User: This antibody Fv covers a face of strands and neighbouring loops on its target, a T9SS type A sorting domain-containing protein from Flavobacteriaceae.

Target: MAADGLIYKENSENGKKRIDNFMVYPNPSNGIFSAEVNLTERGNISIKIFSFANNAMIASKKDSGELSYHLPFDLSGLPSGVYAVLLETSYGNTLRKVILE

Starting binder: VH: QVQLVQSGAEVKKPGASVKVSCKASGYTSPKLVMHWVRQAPGQGLEWMGETNKAIGYKTYNEKFKGKATMTRDTSTSTAYMELSSLRSEDTAVYYCTISDFSDDYLEYWGQGTLVTVSS VL: DIVMTQTPLSLSVTPGQPASISCRSSQSLLDDIGDYALEWYLQKPGQSPKLLIYKASNRFSGVPDRFSGSGSGTGFTLKISRVEAEDVGVYYCFQNVDTPYTFGGGTKLEIK

This is the structural model for those sequences.
């Protein structure tokens, strides 16, 4: 019996406009990559990495109070495949993918 | 064999609501993304939104926020789209369609559900 | 929102002749991975849309080789080298690089 209590996030057009830039690079990656986030207003961010193979969030980083963020990730020990990258901000959320080779 | 079977046509009065269902069978990838697309009579296609099955992440086209609500029933592999406060301009065929998170193209399509809103 | 502009709005083609449909986007369709996230769909009369081309130029499985896609940046083209009767319908380009994802307005193909 599955509850609808997922850690669910929903996009927002107003919040999306406040995300000036969101990039994940290199993509594809050998497992070492960075997330770059630029906001139009100072705000908090969280980046969560989801593994479809494990059906789980496998990495999370937070930062706060700035306009610009650069968050490195090292997932080089994980299987090749497509991973989801969830950006959560004070204003809205967005989802990207990263391909690990 | 992947199949998307949608609920039957509906005729509604203005102000009512309708819930369109889409039952997916034969799709086994954990990376399923369910999309909804509408087509008003004689008009083109309009993307309404998507739900990532594994994460539960939803993205609505802002045009349809407040009008459309996407939900799912994990026990029956059925997705739903509810349209509220129906108006005559909501008359359209509503499609469900599936992509894989890896590939993003809309590979499998339901047969469409005609919703007619008339006084 | 990314605006997708298709031309022409309709085509009337003698069987056996080529057809060309253009799609122009208001922004580059290059995605984070380096692919152009541009697709072509055909909706035959009374049917659901069906995928023809993905990533601008890749033919989907089972699509006849008379269909080809090309383009980059903001300009894309679908070509049919030799139109057949079963090609009748409305062709849509579609971008999935940035939400909301958007379709072009459609191009109706008819047999002359």
């Amino acid at each position: 019996m599955a509850a609808d209590g997922l850690i669910y996030k929903e996009n927002s057009e107003n919040g999306k406009k406040r995300i000036d830039n969101f990039m994940v690079y290199p993509n594809p990656s050998n497992g070492i990559f960075s997330a770059e986030v630029n906001l139009t207003e100072r705000g908090n961010i969280s980046i969560k990495i989801f593994s479809f193979a494990n059906n789980a969030m496998i990495a999370s980083k937070k930062d706060s109070g700035e306009l610009s963020y650069h968050l490195p990730f090292d997932l080089s020990g994980l299987p090749s495949g497509v991973y989801a990258v969830l950006l959560e901000t004070s204003y809205g959320n967005t989802l990207r993918k990263v391909i690990l080779e | 064999q992947v199949q998307l079977v949608q609920s039957g046509a509906e005729v509604k009065k203005p102000g009512a609501s309708v819930k369109v269902s889409c039952k997916a069978s034969g799709y086994t990838s954990p990376k399923l993304v369910m999309h909804w697309v509408r087509q008003a009579p004689g008009q083109g296609l309009e993307w309404m939104g998507e739900t990532n099955k594994a994460i539960g992440y939803k993205t609505y086209n802002e045009k349809f926020k407040g009008k459309a609500t996407m939900t799912r029933d994990t026990s029956t592999s059925t997705a739903y789209m509810e349209l509220s406060s129906l108006r005559s301009e909501d008359t359209a065929v509503y499609y469900c369609t599936i992509s894989d998170f890896s590939d993003d193209y809309l590979e499998y399509w339901g047969q469409g559900t005609l919703v007619t809103v008339s006084s | 929102d990314i605006v997708m502009t298709q031309t022409p709005l309709s085509l009337s083609v003698t069987p056996g002749q080529p057809a060309s449909i253009s799609c122009r986007s208001s922004q580059s369709l290059l995605d984070d991975i380096g692919d152009y996230a541009l697709e072509w769909y055909l909706q035959k009369p009374g049917q659901s849309p069906k995928l023809l081309i993905y990533k601008a130029s890749n033919r989907f499985s089972g699509v006849p080789d008379r269909f080809s896609g090309s383009g980059s940046g903001t300009g894309f083209t679908l070509k049919i080298s030799r139109v057949e009767a079963e090609d009748v319908g409305v062709y849509y380009c579609f971008q999935n690089v940035d939400t909301p994802y958007t379709f072009g307005g459609g191009t109706k193909l008819e047999i002359k």

Advisor: That face mixes nonpolar side chains with lysine and arginine. Every structure and binding effect here is computed, with no binder made or measured. Numbering runs sequentially along each chain, and each step is compared with the template, the best design so far.

User: Heavy-chain Phe101 lies against target Phe52, Val82, Ala84, Leu95 and Lys97, and its backbone hydrogen-bonds to that lysine. How does Phe101Lys look for binding?

Advisor: Very poor: predicted binding deteriorates sharply, and no reliable pose emerges. The swap probably forces a positive charge into a greasy patch beside target Lys97.

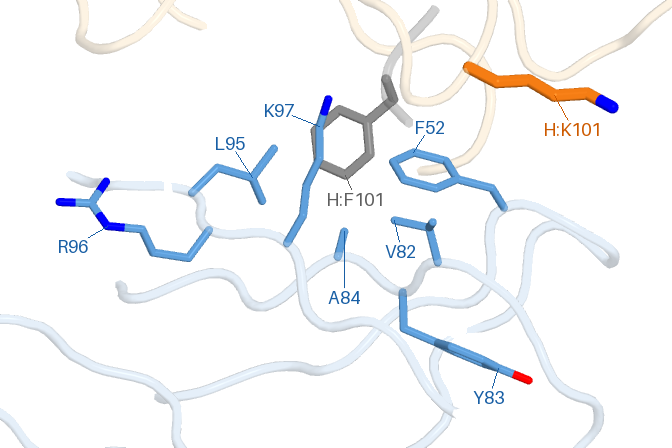
Heavy-chain Phe101Lys near target Phe52, Leu95 and Lys97, with the old side chain gray, the new one orange and target residues blue. Here and below, any dashes link polar atoms that lie close in one sampled model; only those that persist from model to model count as bonds in the text.

User: Could you check whether heavy-chain Phe101Asp, replacing the same ring, gives the target a stronger partner?

Advisor: No, a far weaker one is predicted, again without a dependable pose. Aspartate complements target Lys97 in charge, but burying it among nonpolar residues likely costs too much.

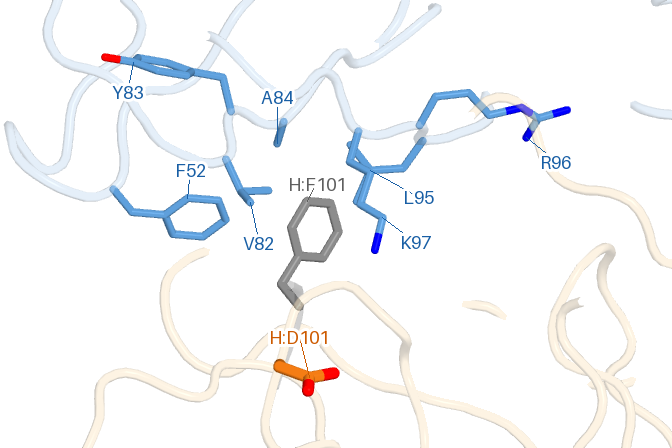
Heavy-chain Phe101Asp overlaid on the template's pose, near target Val82, Ala84 and Lys97.

User: Light-chain Ile33 rests on target Lys97 and Ile99. Real talk, is Ile33Ser bad news for binding?

Advisor: Yes, predicted binding suffers badly, and the binder's placement becomes uncertain. Serine may offer too little nonpolar surface to cover target Ile99.

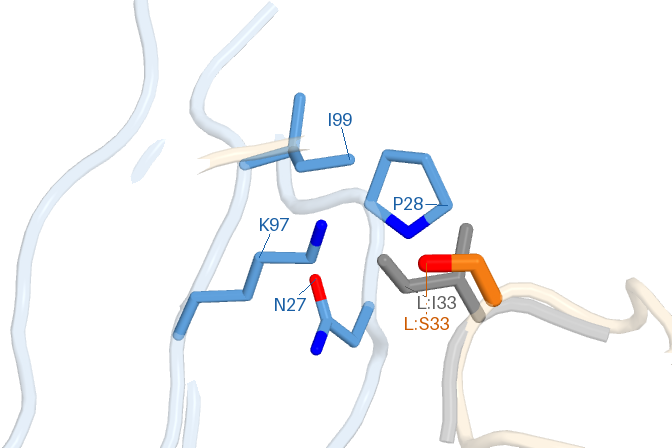
Light-chain Ile33Ser overlaid on the template's pose, beside target Lys97 and Ile99.

User: Heavy-chain Pro30 grazes target Phe52, and light-chain Asp32 forms a salt bridge with target Arg96. Does heavy-chain Pro30Arg/light-chain Asp32Glu bind more tightly than the template?

Advisor: No, much less tightly in the prediction, with no convincing pose. Losing proline's rigidity or lengthening the acid could be responsible; the pair cannot tell us which.

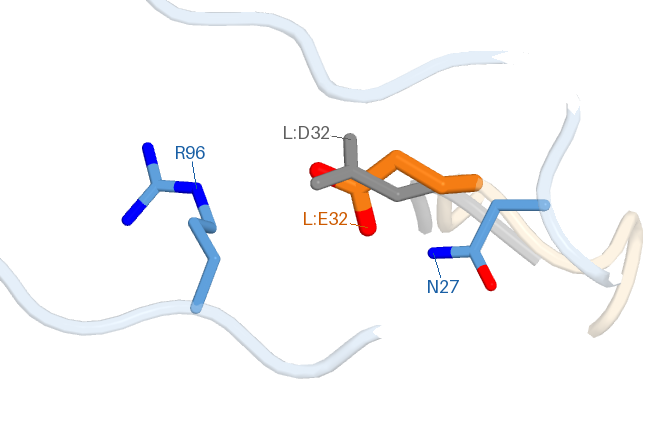
Light-chain Asp32Glu overlaid on the template's pose, with target Asn27 and Arg96.

User: Heavy-chain Tyr57 contacts target Lys9, Leu86, Asn93, Thr94 and Leu95, hydrogen-bonding to Asn93's backbone. Determine whether Tyr57Ser retains, exceeds or falls short of the template's binding.

Advisor: It roughly retains predicted binding, so the template stays. Serine only brushes target Leu86 and Leu95, and the pose shifts. Heavy-chain Lys58 loses backbone bonds to target Lys9 and Asn11, while heavy-chain Asn52 reaches target Leu95 and light-chain Asp98 pairs with target Lys17. Those gains may offset the missing ring.

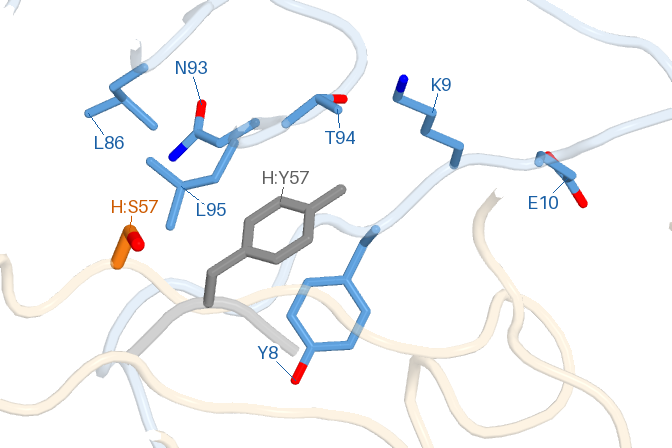
Heavy-chain Tyr57Ser among target Leu86, Asn93 and Leu95.

User: Back at the ring lying between target Phe52 and Leu95, how does heavy-chain Phe101Asn look?

Advisor: Poor; computed binding falls steeply and no pose is trustworthy. Asparagine is neutral, which suggests this patch rejects small polar groups as well as charges.

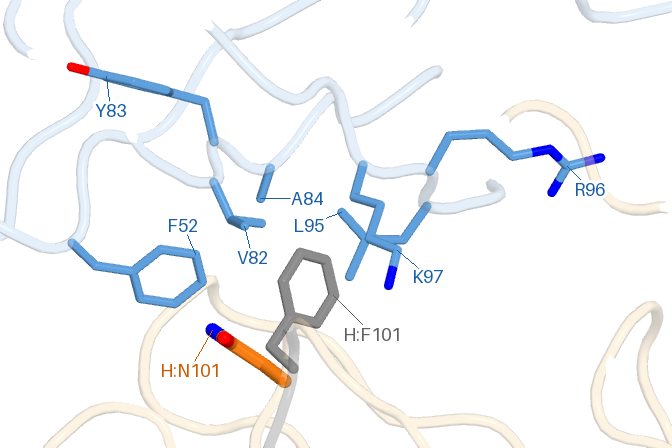
Heavy-chain Phe101Asn overlaid on the template's pose, near target Phe52, Val82 and Leu95.

User: Heavy-chain Ile55 sits on target Phe50 and Leu95, while light-chain Pro100 skims target Glu13 and Lys16. Would heavy-chain Ile55Val/light-chain Pro100His make a stronger partner?

Advisor: No, a much weaker one is expected, with its placement unresolved. Valine may leave a gap, or removing proline may loosen its light-chain loop.

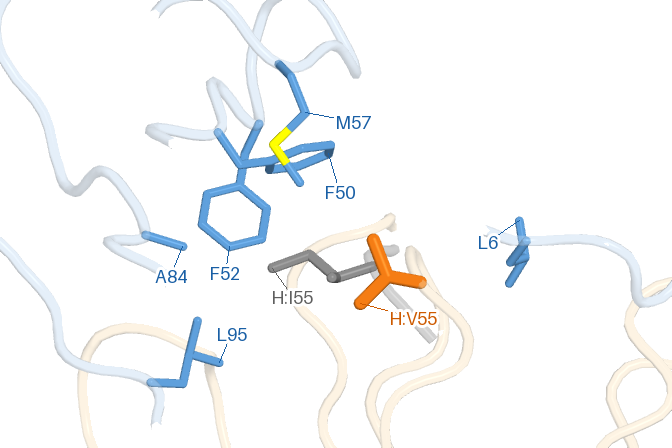
Heavy-chain Ile55Val overlaid on the template's pose, near target Phe50 and Leu95.

User: Heavy-chain Asp104 forms a salt bridge with target Lys97. Is heavy-chain Asp104Tyr/light-chain Pro100Thr, which also replaces that lightly touching proline, bad news?

Advisor: Yes, modelled binding suffers heavily, and no clear pose remains. Tyrosine cannot keep the salt bridge, but both failed pairs at light-chain 100 remove proline, so the acid's importance stays uncertain.

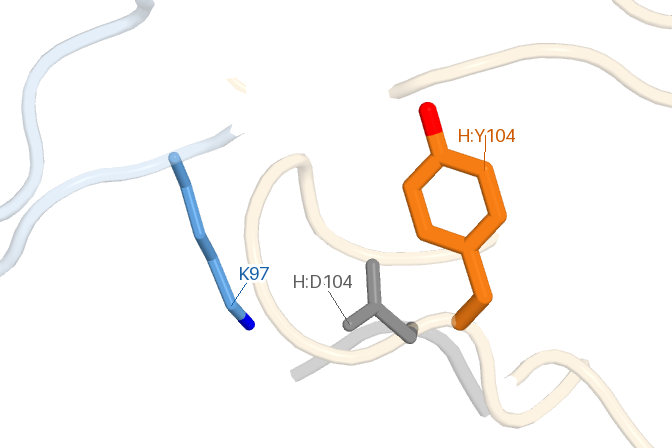
Heavy-chain Asp104Tyr overlaid on the template's pose, beside target Lys97.

User: Does heavy-chain Pro30Met alone, replacing the proline at the edge of target Phe52, bind more tightly?

Advisor: No, it is predicted to bind less tightly. Methionine reaches target Asn55, but heavy-chain Ala54 leaves target Phe50, and hydrogen bonds to the target's Asn93 and Asn11 backbones are lost. Proline may help by holding its loop in shape.

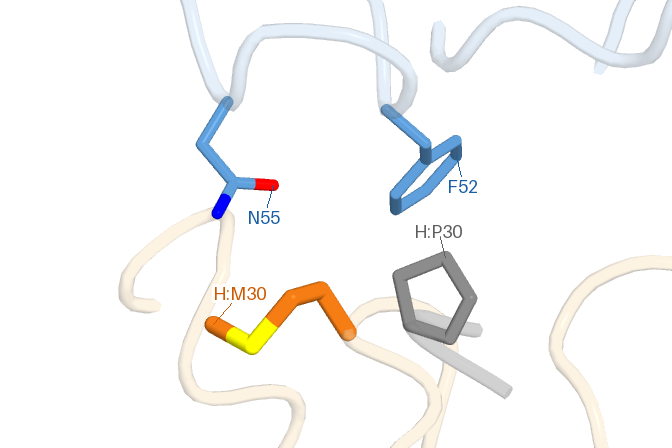
Heavy-chain Pro30Met with target Phe52 and Asn55.

User: Returning to the isoleucine on target Lys97 and Ile99, does light-chain Ile33Thr retain, exceed or fall short of the template's binding?

Advisor: It exceeds it in the prediction and becomes the template. Threonine keeps the contact with target Ile99 but gives up Lys97. Unlike serine, it retains isoleucine's branching and a methyl group, which may be enough to cover Ile99 while its hydroxyl suits the polar surroundings.

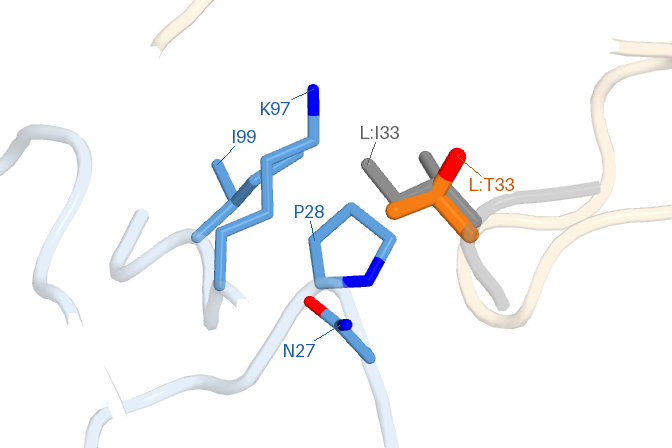
Light-chain Ile33Thr near target Pro28, Lys97 and Ile99.

User: Heavy-chain Asn52 makes only glancing contact with target Phe52 and Leu95. How does Asn52Leu look?

Advisor: Promising: predicted binding improves, and the swap joins the template. Leucine settles against target Phe52, plausibly because a nonpolar group of similar size suits that ring better than an amide. Light-chain Asp32 regains its salt bridge with target Arg96, although heavy-chain Ile55 leaves target Leu95.

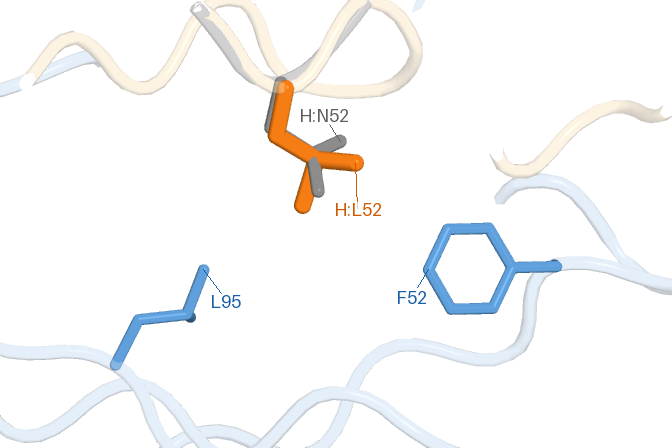
Heavy-chain Asn52Leu beside target Phe52 and Leu95.

User: Heavy-chain Ile55 still leans on target Phe50. Could you check whether Ile55Asp gives a stronger partner?

Advisor: No, a weaker one is predicted. Aspartate still touches target Phe50, but the pose moves and heavy-chain Tyr57 loses its bond to target Asn93. New salt bridges from light-chain Asp98 to target Lys17 and Arg96 apparently cannot make up for placing a charge against an aromatic ring.

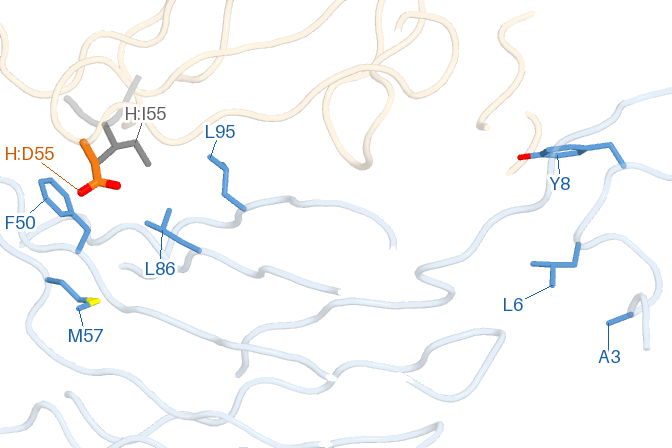
Heavy-chain Ile55Asp near target Phe50, Met57 and Leu95.

User: Heavy-chain Thr59 touches target Asn11, and light-chain Asp32 pairs with target Arg96. Is heavy-chain Thr59Pro/light-chain Asp32Tyr bad news?

Advisor: Yes, expected binding drops a long way. Tyrosine lies along target Arg96 and Lys97, bonding to the latter's backbone, but the salt bridge is gone. Proline makes no lasting contact, and nearby heavy-chain Tyr57 and Lys58 lose contacts too. Either swap could be at fault.

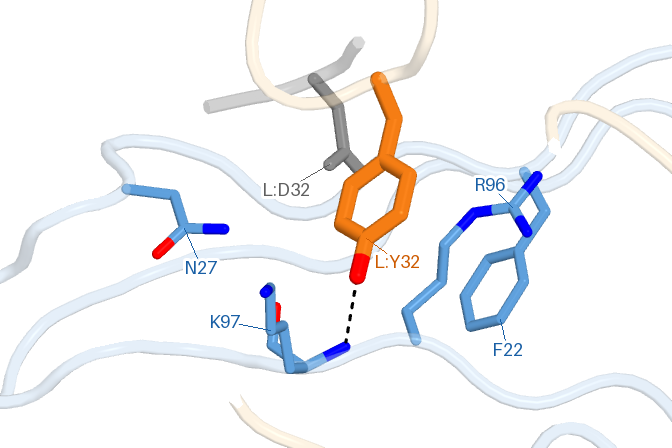
Light-chain Asp32Tyr with target Asn27, Arg96 and Lys97.

User: Heavy-chain Tyr57 spans target Lys9, Leu86 and Asn93 through Leu95, while heavy-chain Phe101 covers the patch around target Val82. Does Tyr57Asn/Phe101Leu bind more tightly?

Advisor: Yes, more tightly as modelled, and both swaps enter the template. Leucine keeps the ring's packing partners and restores the backbone bond to target Lys97, while asparagine touches target Leu86. The pose shifts: heavy-chain Lys58 and Thr59 leave target Glu10 and Asn11 to hydrogen-bond with target Asn93, and heavy-chain Leu52 reaches target Leu95. Smaller side chains may allow this reseating, though neither swap can be credited alone.

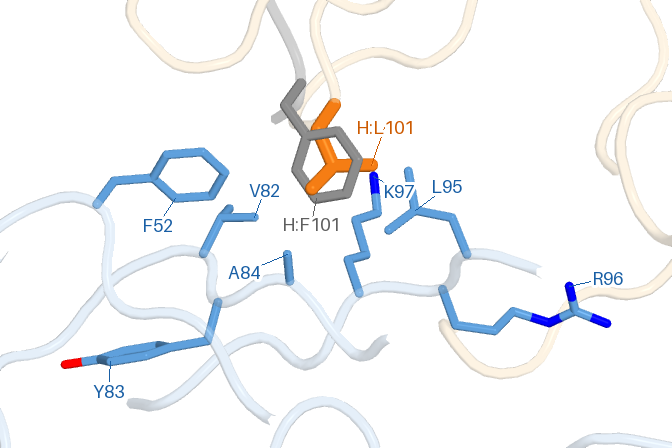
Heavy-chain Phe101Leu among target Phe52, Val82, Ala84, Leu95 and Lys97.

User: Now heavy-chain Ile55 contacts target Phe50 and Met57, and light-chain Asp32 hydrogen-bonds to target Val24's backbone. Does heavy-chain Ile55Arg/light-chain Asp32Asn retain, exceed or fall short of the template's binding?

Advisor: It falls far short in the prediction, with no credible pose. Arginine brings charge to a nonpolar spot, and asparagine removes an acid near target Arg96; either might explain it.

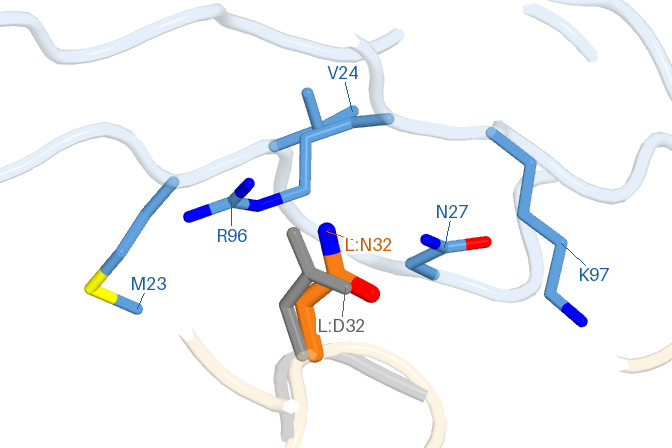
Light-chain Asp32Asn overlaid on the template's pose, near target Val24 and Arg96.

User: How does light-chain Asp32Tyr look by itself, replacing that partner of target Val24?

Advisor: Very poor; predicted binding deteriorates greatly. Tyrosine meets target Met23 but loses the backbone bond. Light-chain Thr33 also leaves target Ile99, and light-chain Thr99 loses its bond to target Thr94, suggesting that the bulky ring unseats the light chain.

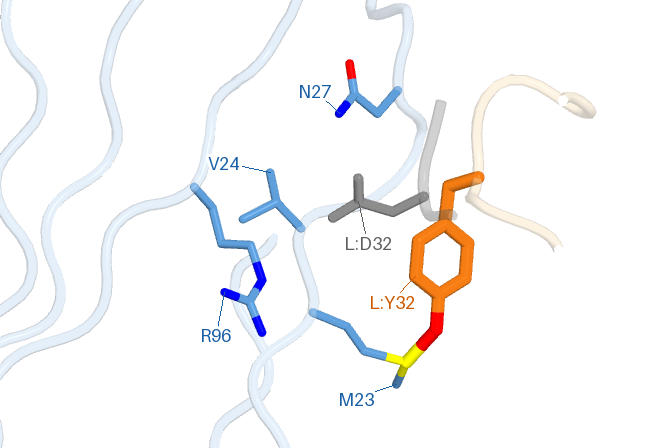
Light-chain Asp32Tyr near target Met23, Val24 and Arg96.

User: Heavy-chain Asn57 rests on target Leu86. Would Asn57Gly give the target a stronger partner?

Advisor: No, the computed partner is weaker. Glycine hardly reaches target Leu86, and heavy-chain Lys58 and Thr59 lose hydrogen bonds to target Asn93. Added flexibility may unsettle this segment.

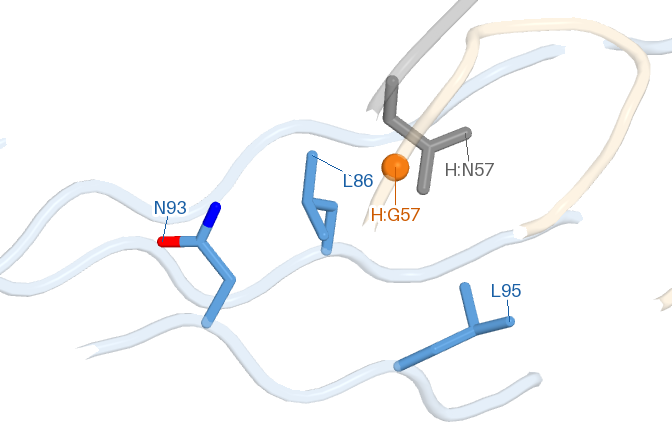
Heavy-chain Asn57Gly with target Leu86, Asn93 and Leu95.

User: Heavy-chain Lys31 lies against target Phe52 and Val82, and heavy-chain Asn57 against target Leu86. Real talk, is Lys31Val/Asn57Val bad news?

Advisor: Yes, predicted binding suffers severely. The valines keep target Phe52 and Leu86, but the Val82 contact goes and the pose shifts. Heavy-chain Ala54 and Ile55 lose target Phe50 and Met57, respectively. Shorter reach at heavy-chain 31 or branching at 57 could be the cause.

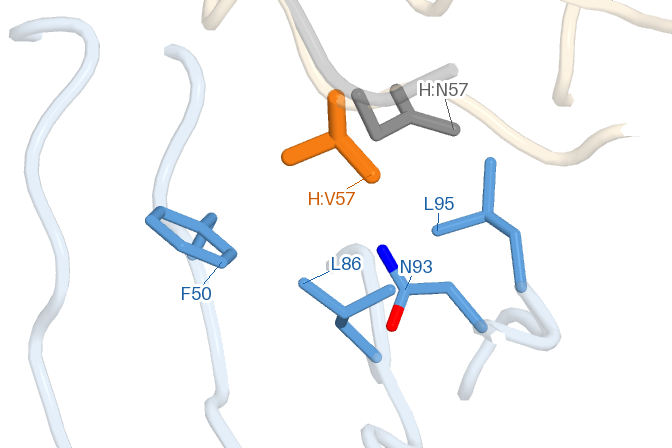
Heavy-chain Asn57Val near target Phe50, Leu86 and Asn93.

User: Which design comes out best, and what does this target want?

Advisor: The best carries heavy-chain Asn52Leu/Tyr57Asn/Phe101Leu and light-chain Ile33Thr. It is predicted to bind far better than the start, with a confidently modelled interface.

Best design: VH: QVQLVQSGAEVKKPGASVKVSCKASGYTSPKLVMHWVRQAPGQGLEWMGETLKAIGNKTYNEKFKGKATMTRDTSTSTAYMELSSLRSEDTAVYYCTISDLSDDYLEYWGQGTLVTVSS VL: DIVMTQTPLSLSVTPGQPASISCRSSQSLLDDTGDYALEWYLQKPGQSPKLLIYKASNRFSGVPDRFSGSGSGTGFTLKISRVEAEDVGVYYCFQNVDTPYTFGGGTKLEIK

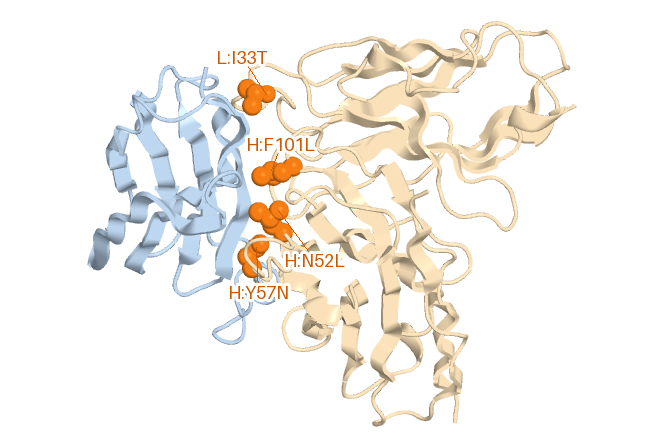
The whole final complex, with the target pale blue, the binder pale orange and side chains that differ from the start as orange spheres.

The predictions favor a nonpolar core: leucine or phenylalanine at heavy-chain 101 over target Phe52, Val82, Ala84 and Leu95, leucine at heavy-chain 52 beside it, and isoleucine at heavy-chain 55 on target Phe50 and Met57. Heavy-chain 57 needs no ring, and asparagine there accompanies hydrogen bonds from its neighbours to target Asn93.

Around that core, they favor small, branched threonine at light-chain 33 against target Ile99, and aspartate at light-chain 32 by target Val24. Heavy-chain Asp104 pairs with target Lys97, and light-chain Asp98 with target Lys17 and Arg96, though no swap isolates their contributions.

They disfavor polar or charged residues at heavy-chain 101, charge at heavy-chain 55, glycine at heavy-chain 57, tyrosine at light-chain 32 and serine at light-chain 33. Heavy-chain Pro30 looks best kept, as does light-chain Pro100 on weaker evidence from paired swaps.